Substitutions in a nanobody designed against ZapA

The target is the bacterial cell division protein ZapA: MKQSHLVTVLGREISVRSSAPVERVREIEGFVNARLREIGSALKSGDAQLVLALALLNTAEELLELRAAGERGASLDDRLQGMIARLEKV

The starting nanobody, numbered sequentially rather than by an antibody scheme: QVQLQESGGGLVQPGGSLRLSCAASGFPIILALLRWYRQAPGEEREFVAFIGSVLGITNYADSVKGRFTISRDNGKNTLYLQMNSLKPEDTAVYFCVAKELFGEDSWGQGTQVTVSS

This is the structural model for those sequences.
């Protein structure tokens, strides 16, 4: 059952339809905003597009580095594949 | 511009513990991939541990799993390595290494860890 969730990212509200539990949506929202605040503080920048771009690029590099380093770690690899599959549905 | 300063090395008995620190300047560590490497005399540099920039996922060499813990404090711009249950085989110079997005690795000067009975 899909529901509409109002998610705030860098002060901007986004409506997201998902079958995920509300608690999971709040968890993801909190995690994302905490990371974006840390990056924004480190850059001393109010440019939301720059902060989002750097967060995405650094997240991608981290995932690619982890994939290369932990090819034999089956449980970690399974979690990465699960995250990639979820991102593909967006 | 990017500078890494390790500290916390020393002489310790087998089974002992040490905590290494790596203070970073010239860049915020939230934007860097961070690693510890080590090098024993006459050996090549060996990967020890990794911590990711945004997600904070960790990875360890098999030789240190369960004994070493990598962590960071973004507010202090500092990387840590907690080393427990130390063995003579852990004797080495320990280096912190940072890579900014699309950049090359930046290395600290190293700190000596000696585990001797």
């Amino acid at each position: 059952m899909k529901q509409s969730h109002l998610v705030t990212v860098l002060g901007r509200e986004i409506s997201v339809r998902s079958s995920a539990p509300v608690e999971r949506v709040r968890e993801i929202e909190g995690f994302v905003n905490a990371r974006l605040r840390e990056i924004g503080s480190a850059l001393k920048s109010g440019d939301a597009q720059l902060v989002l771009a750097l967060a995405l690029l650094n997240t991608a590099e981290e995932l690619l580095e982890l994939r290369a380093a932990g090819e034999r770690g089956a449980s970690l690899d399974d979690r990465l594949q699960g995250m990639i599959a979820r991102l593909e549905k967006v | 511009q990017v500078q890494l300063q390790e500290s916390g090395g020393g002489l310790v008995q087998p089974g002992g513990s040490l905590r290494l620190s790596c203070a970073a300047s010239g860049f915020p560590i939230i934007l860097a991939l961070l690693r510890w490497y080590r090098q024993a005399p006459g050996e090549e540099r060996e990967f020890v541990a990794f911590i990711g920039s945004v997600l904070g996922i960790t990875n360890y060499a098999d030789s240190v799993k369960g004994r070493f813990t990598i962590s960071r404090d973004n507010g202090k711009n500092t990387l840590y390595l907690q080393m427990n249950s130390l063995k003579p085989e852990d004797t080495a110079v320990y280096f912190c290494v940072a890579k900014e997005l699309f950049g090359e690795d930046s290395w600290g000067q190293g700190t000596q860890v000696t585990v001797s009975s």

All structures and outcomes here come from a structure prediction model, and binding has not been measured.

1. The substitution L55H replaces a CDR2 leucine that nestles against target Phe31, Thr59, Glu62 and Leu63, its backbone hydrogen-bonded to Glu62. The prediction is a far worse binder. The mutant cannot be placed reliably on ZapA, probably because a polar imidazole ring is a poor match for this largely nonpolar patch. The starting design remains the running best.

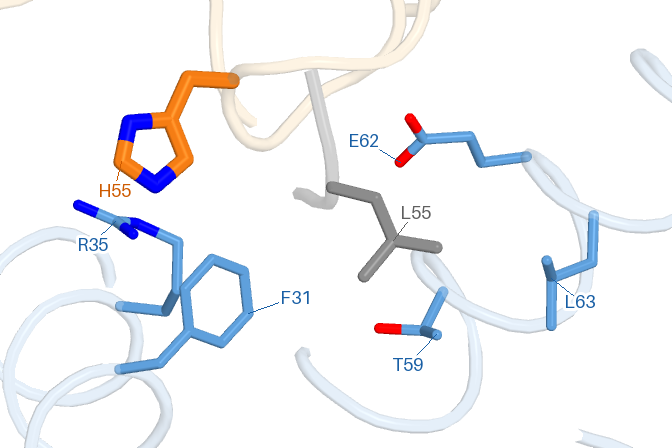
L55H overlaid on the earlier pose, with the old side chain gray, the new one orange, and target Phe31, Thr59, Glu62 and Leu63 blue. Dashes in these pictures mark polar contacts in a single prediction; the description keeps to bonds found in a majority of the models.

2. S53N and I57L both alter CDR2. Binder Ser53 hydrogen-bonds to the backbone of target Asn58, binder Ile57 rests on target Leu66, and both bond through their backbones to target Glu62. The predicted consequence for complex formation is a gain. Asn53 hydrogen-bonds to Asn58, the Glu62 and Leu66 contacts persist, and binder Ile30 and Val54 now reach target Glu38 and Thr59, respectively. The loop may sit more snugly, although this mutant cannot show which substitution helps. It becomes the running best.

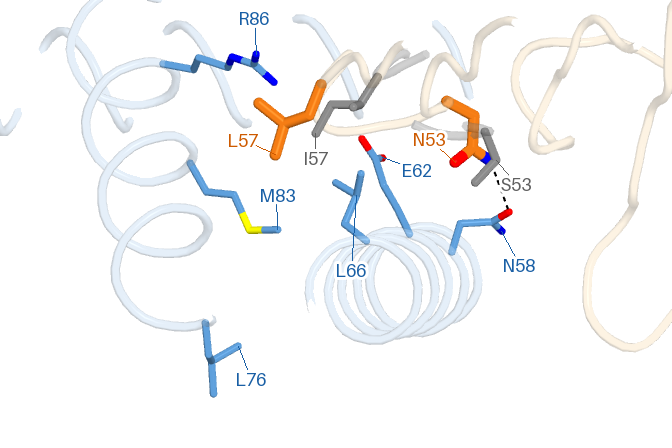
S53N and I57L with target Asn58, Glu62 and Leu66.

3. L57P changes the binder leucine that meets target Leu66 and Glu62, while L101K changes a CDR3 leucine lying against the target's own Leu57 and Glu61. In this mutant, predicted recognition of ZapA is far poorer than in the running best. No dependable pose emerges. Proline lacks the backbone NH needed to bond to Glu62, and lysine brings charge to a nonpolar contact, so either could be responsible.

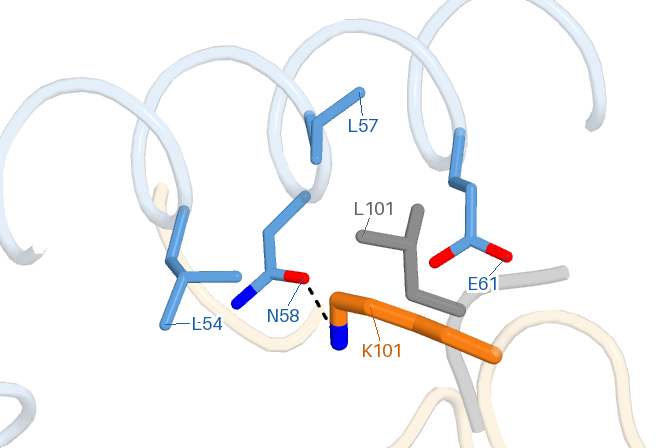
L101K with target Leu54, Leu57, Asn58 and Glu61.

4. L33S and V54S shrink two hydrophobic side chains. Leu33 in CDR1 lies across target Glu61, Glu62 and Glu65; Val54 in CDR2 touches target Arg35, Asn58 and Thr59 and bonds through its backbone to Glu62. Together they give a much worse binder in the model. The complex has no trustworthy arrangement, perhaps because small, polar serines cannot cover the carbon-rich parts of these target side chains.

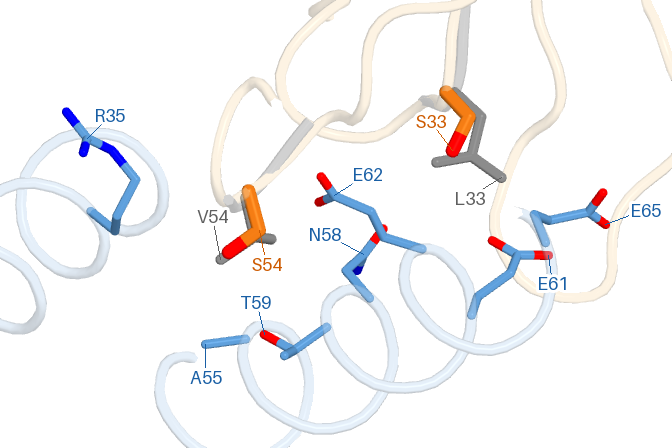
L33S and V54S overlaid on the earlier pose, with target Arg35, Asn58, Thr59, Glu61, Glu62 and Glu65.

5. L101Q replaces only the CDR3 leucine that covers target Leu57 and Glu61. The computed effect on complex formation is a loss. Gln101 merely grazes target Leu54, Asn58 and Glu61, while binder Phe102 settles against Leu57 and Glu61 without making up the difference. Position 101 appears to need a hydrophobic side chain, and its leucine stays.

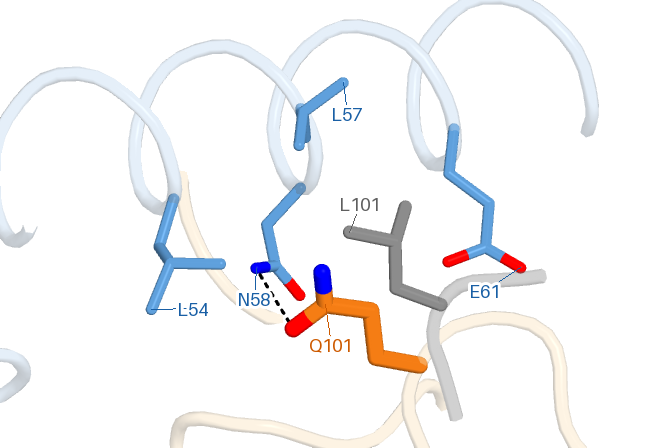
L101Q with target Leu54, Leu57, Asn58 and Glu61.

6. L57F enlarges the binder residue beside target Glu62 and Leu66, and F102E replaces a CDR3 ring that only brushes target Leu57 and Glu61. Recognition is predicted to fall far below that of the running best. The model finds no convincing pose. A ring at position 57 might crowd CDR2, or the new carboxylate might be repelled by Glu61.

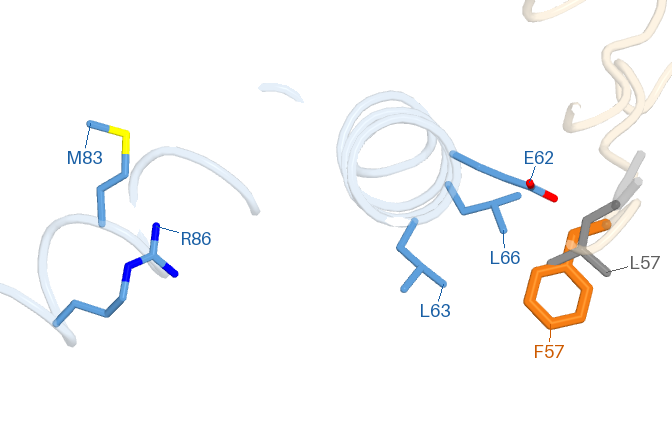
L57F with target Glu62, Leu63 and Leu66.

7. L33F puts a ring where binder leucine spans target Glu61, Glu62 and Glu65, and E100K reverses a CDR3 charge in slight contact with Glu61. The expected result is a worse binder. Phe33 touches the same glutamates, while Lys100 makes no lasting contact. The contacts do not clearly explain the decline, and neither substitution is kept.

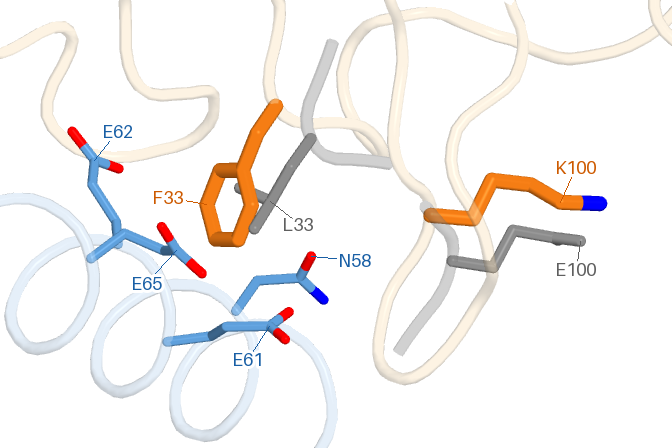
L33F and E100K with target Glu61, Glu62 and Glu65.

8. L31E and N59K each introduce a charge. Leu31 in CDR1 leans on target Ile39, and Asn59 in CDR2 lightly touches target Leu66 and Ala69. For complex formation, the modelled consequence is a large loss. No reliable pose is found. Burying a carboxylate against Ile39 would plausibly be costly, though the lysine may contribute too.

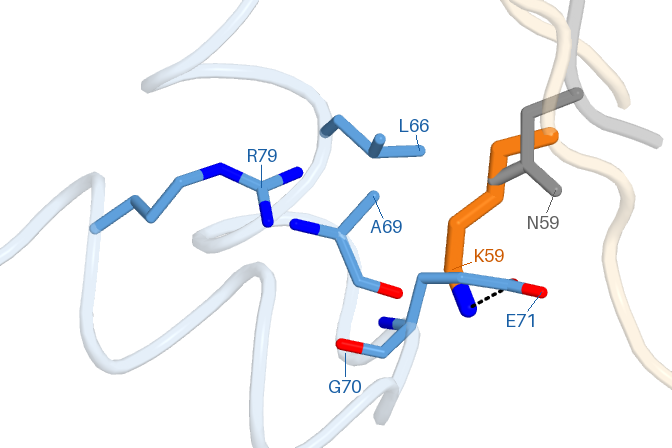
N59K with target Leu66, Ala69, Glu71 and Arg79.

9. D105P replaces a CDR3 aspartate that has no persistent contact with ZapA. In this mutant, predicted recognition improves over the running best. Pro105 also stays clear of the target, but binder Val54 gains a backbone hydrogen bond to target Arg35. The benefit is presumably indirect: proline may stiffen CDR3, or losing a negative charge may ease the approach to an acidic surface. The mutant becomes the running best.

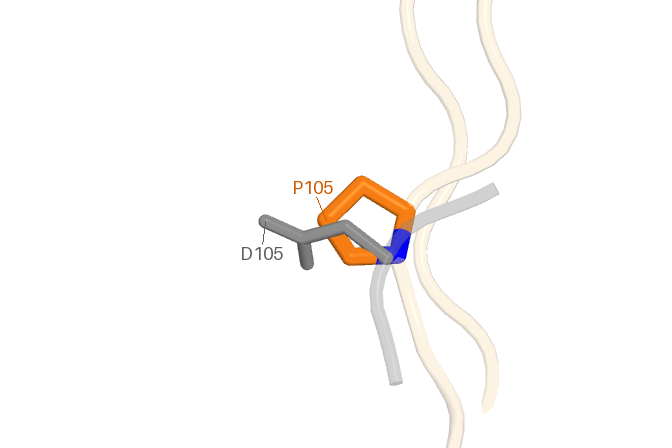
D105P, with no target residue near enough to be drawn.

10. F50Y adds a hydroxyl to the CDR2 ring resting on target Glu65 and Leu66, and F102I replaces the CDR3 ring that skims target Glu61. The pair makes a far worse predicted binder. Tyr50 keeps Glu65 but loses Leu66, Ile102 has no stable contact, and binder Leu33 parts from Glu65. The hydroxyl may displace the ring and disturb its neighbors, but an effect of Ile102 cannot be excluded.

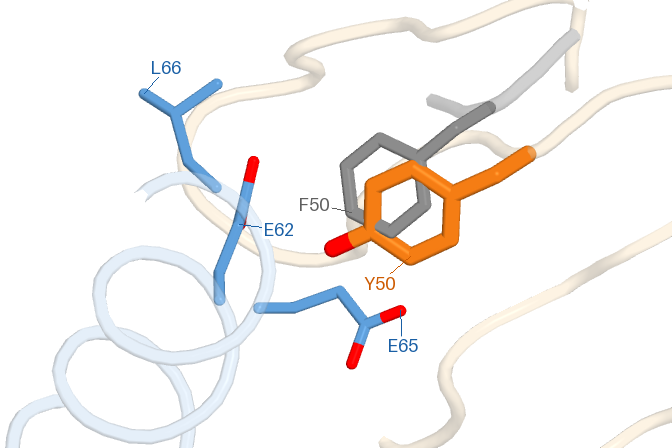
F50Y with target Glu62, Glu65 and Leu66.

11. L34M changes a CDR1 residue with no regular contact with the target. It makes essentially no difference to computed complex formation. Met34 likewise stays out of the interface, which probably explains why a similarly sized hydrophobic residue is tolerated. The running best keeps Leu34.

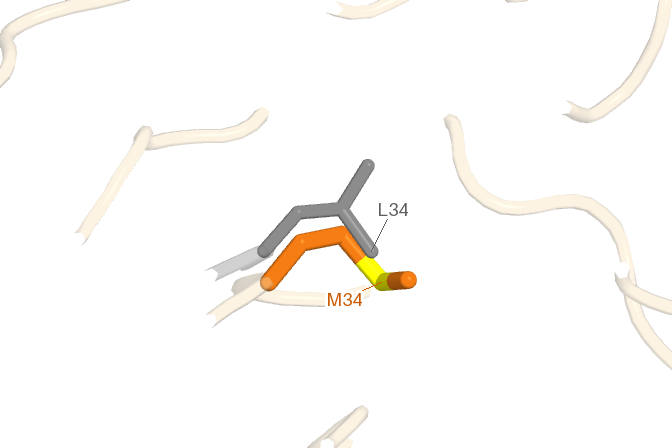
L34M, with no target residue in drawing range.

12. G52Q and N53T alter adjacent CDR2 residues. Gly52 scarcely meets target Glu62, while Asn53 hydrogen-bonds to target Asn58 and, through its backbone, to Glu62. Modelled recognition is much poorer than in the running best. Both new residues hydrogen-bond to Glu62, but the nanobody shifts. Binder Ile30 and Val54 reach target Ile39, and binder Leu31 reaches target Leu54, while binder Leu33 loses target Glu61, Glu62 and Glu65. Added bulk may lever the nanobody out of position, at a cost the new bonds do not repay.

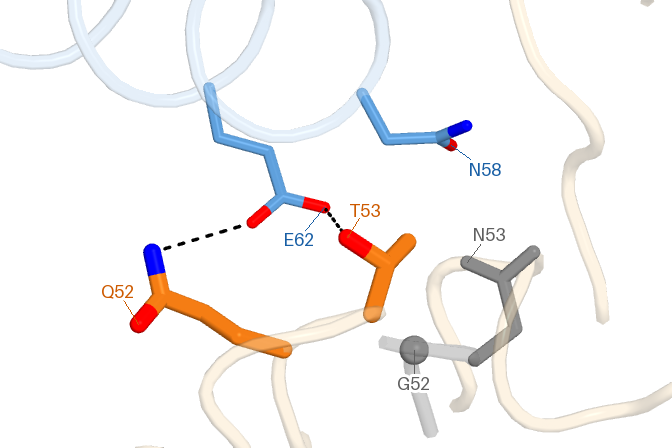
G52Q and N53T with target Asn58 and Glu62.

13. L57I restores the starting residue where binder leucine contacts target Leu66 and bonds through its backbone to Glu62. The prediction is a worse binder. Ile57 keeps the same partners, so the cause may be a finer matter of shape, such as branching next to the backbone. Leucine stays, and this isolated reversal suggests that I57L contributes to the gain in mutant 2.

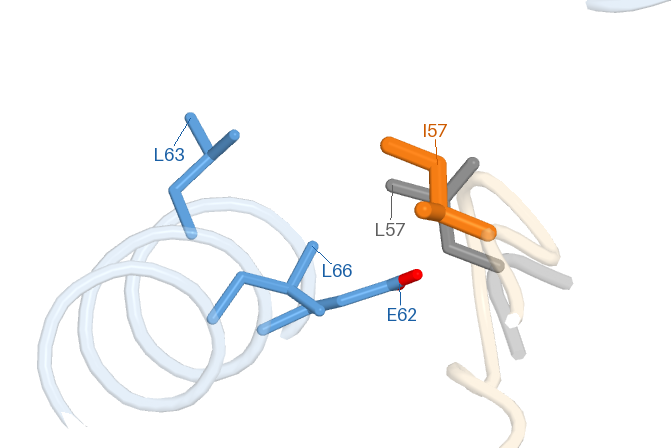
L57I with target Glu62, Leu63 and Leu66.

14. L31I alters the binder leucine on target Ile39, and L101S the one on target Leu57 and Glu61. The expected consequence for complex formation is a heavy loss. Ile31 leaves Ile39 and only grazes target Ala42, Leu43 and Asn58, while Ser101 hydrogen-bonds to Asn58 and Glu61. Binder Asn53 loses its bond to Asn58, and binder Val54 its contact with target Thr59. As in mutant 5, a polar residue seems a poor replacement for Leu101, although Ile31 may share the blame.

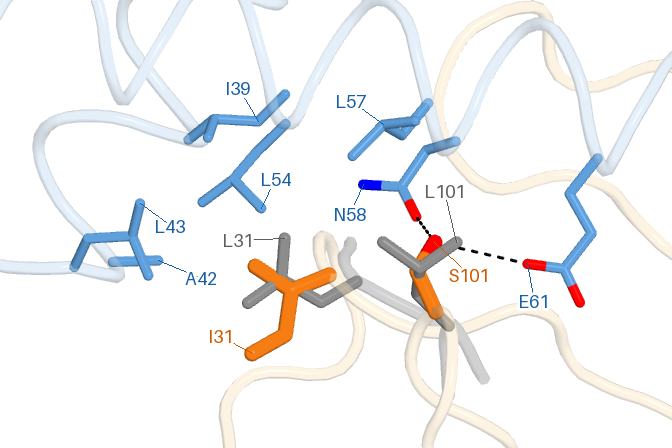
L31I and L101S with target Ile39, Ala42, Leu43, Leu57, Asn58 and Glu61.

15. L31Y replaces the binder leucine on target Ile39, while L55I reshapes the one against target Phe31, Thr59, Glu62 and Leu63. In this mutant, computed recognition is far poorer than in the running best. Tyr31 touches target Ile39 and Ala42 and hydrogen-bonds to the Ile39 backbone. Ile55, however, no longer reaches Leu63, and binder Val54 loses its backbone bond to target Arg35. Incomplete filling around position 55 is a plausible cause, though the tyrosine's effect cannot be separated.

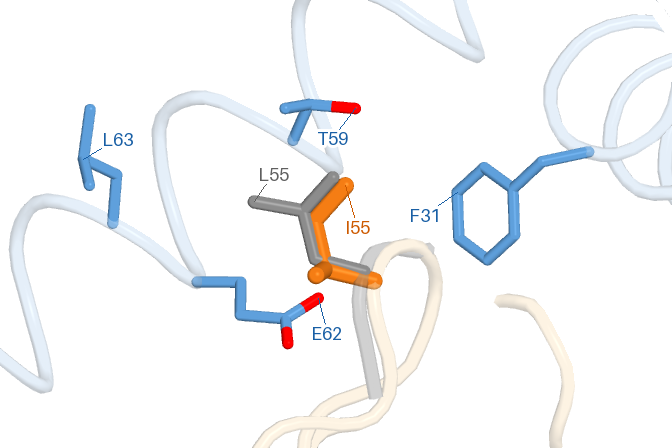
L55I with target Phe31, Thr59, Glu62 and Leu63.

16. L33I moves the branch point of the binder side chain spanning target Glu61, Glu62 and Glu65. Predicted binding is about unchanged. Ile33 gives up Glu62, binder Leu31 moves from target Ile39 to Ala42, and binder Asn59 settles on target Leu66. These small adjustments apparently cancel, and the running best keeps Leu33.

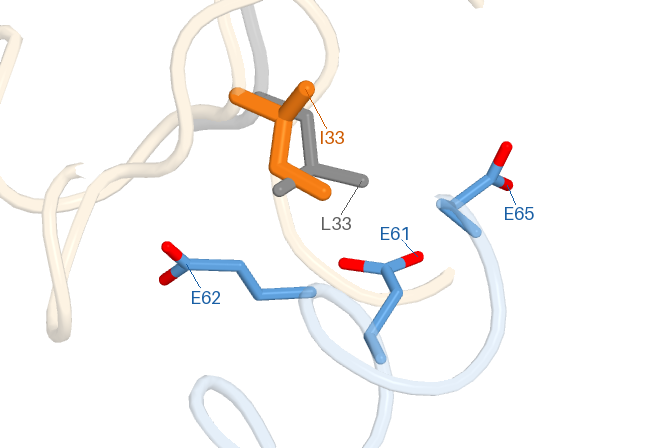
L33I with target Glu61, Glu62 and Glu65.

17. N53S restores serine where binder asparagine bonds to target Asn58 and Glu62, and E100Q neutralizes a CDR3 residue in glancing contact with target Glu61. The modelled effect on complex formation is a gain. Ser53 bonds to the Asn58 backbone and keeps the Glu62 bond, while Gln100 remains peripheral. Binder Ile30 moves from target Glu38 to Ile39, and binder Leu31 adds target Leu54 and Asn58, although binder Val54 loses its bond to target Arg35. Closer CDR1 packing or reduced repulsion near Glu61 could explain the result. Both substitutions enter the running best.

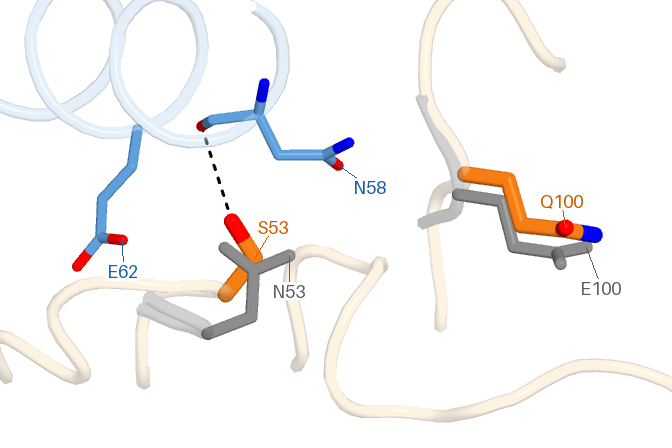
N53S and E100Q with target Asn58 and Glu62.

18. R35E reverses the charge of the binder's CDR1 arginine, which forms a salt bridge with target Glu65. S53T adds a methyl group to the serine bonded to target Asn58 and Glu62. Predicted recognition is far poorer than in the running best. Thr53 adds a hydrogen bond to Glu62, and binder Ile30 and Val54 regain target Glu38 and Arg35, respectively, but the salt bridge disappears. Binder Leu31 also loses target Leu54 and Asn58, and framework Asn74 its hydrogen bond to Glu38. Repulsion from Glu65 is a likely cause, though neither substitution is tested alone.

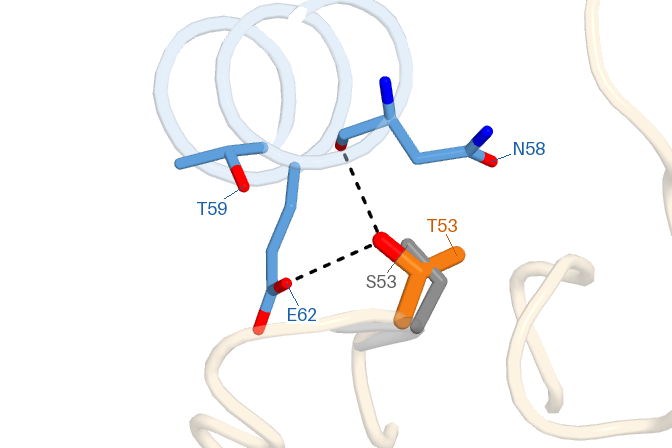
S53T with target Asn58, Thr59 and Glu62, the old binder overlaid on the new pose.

The best design overall is mutant 17, which differs from the start by I57L, E100Q and D105P. It is predicted to bind far better than the starting nanobody, with moderate confidence in the modelled interface.

Its sequence is: QVQLQESGGGLVQPGGSLRLSCAASGFPIILALLRWYRQAPGEEREFVAFIGSVLGLTNYADSVKGRFTISRDNGKNTLYLQMNSLKPEDTAVYFCVAKQLFGEPSWGQGTQVTVSS

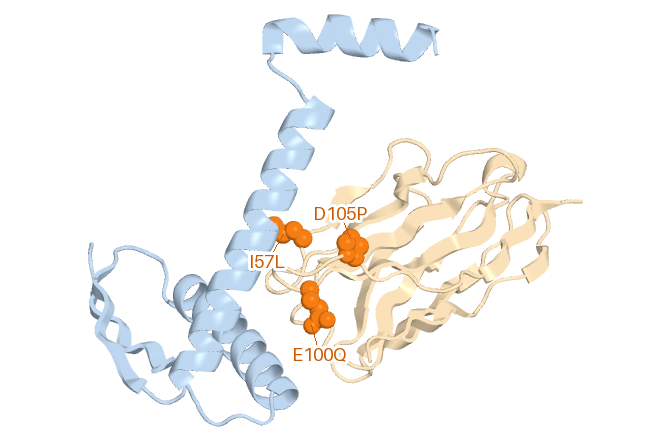
The final complex, with ZapA pale blue, the nanobody pale orange and the side chains from I57L, E100Q and D105P as orange spheres.

The predictions favor a binder whose CDR2 backbone, from residue 53 to 57, hydrogen-bonds to target Glu62, with hydrophobic side chains covering the surrounding helical surface. Leucine is preferred at binder position 55, against target Phe31 and Leu63; at 57, against target Leu66; and at 101, against target Leu57 and Glu61. Each preference is supported by a single substitution. Position 33 accepts leucine or isoleucine across the target's glutamates.

Paired substitutions give less direct support for keeping binder Leu31, Phe50, Gly52 and Val54, along with Arg35 opposite target Glu65. Binder Lys99 forms a salt bridge with target Glu61 but is never varied. Outside the main contacts, the predictions favor Pro105, and Gln100 in combination with Ser53. They disfavor polar or charged replacements for the hydrophobic contact residues, and designs that put proline in the bonding stretch of CDR2 or acids near the target's glutamates. New hydrogen bonds do not rescue the mutants that give up established packing.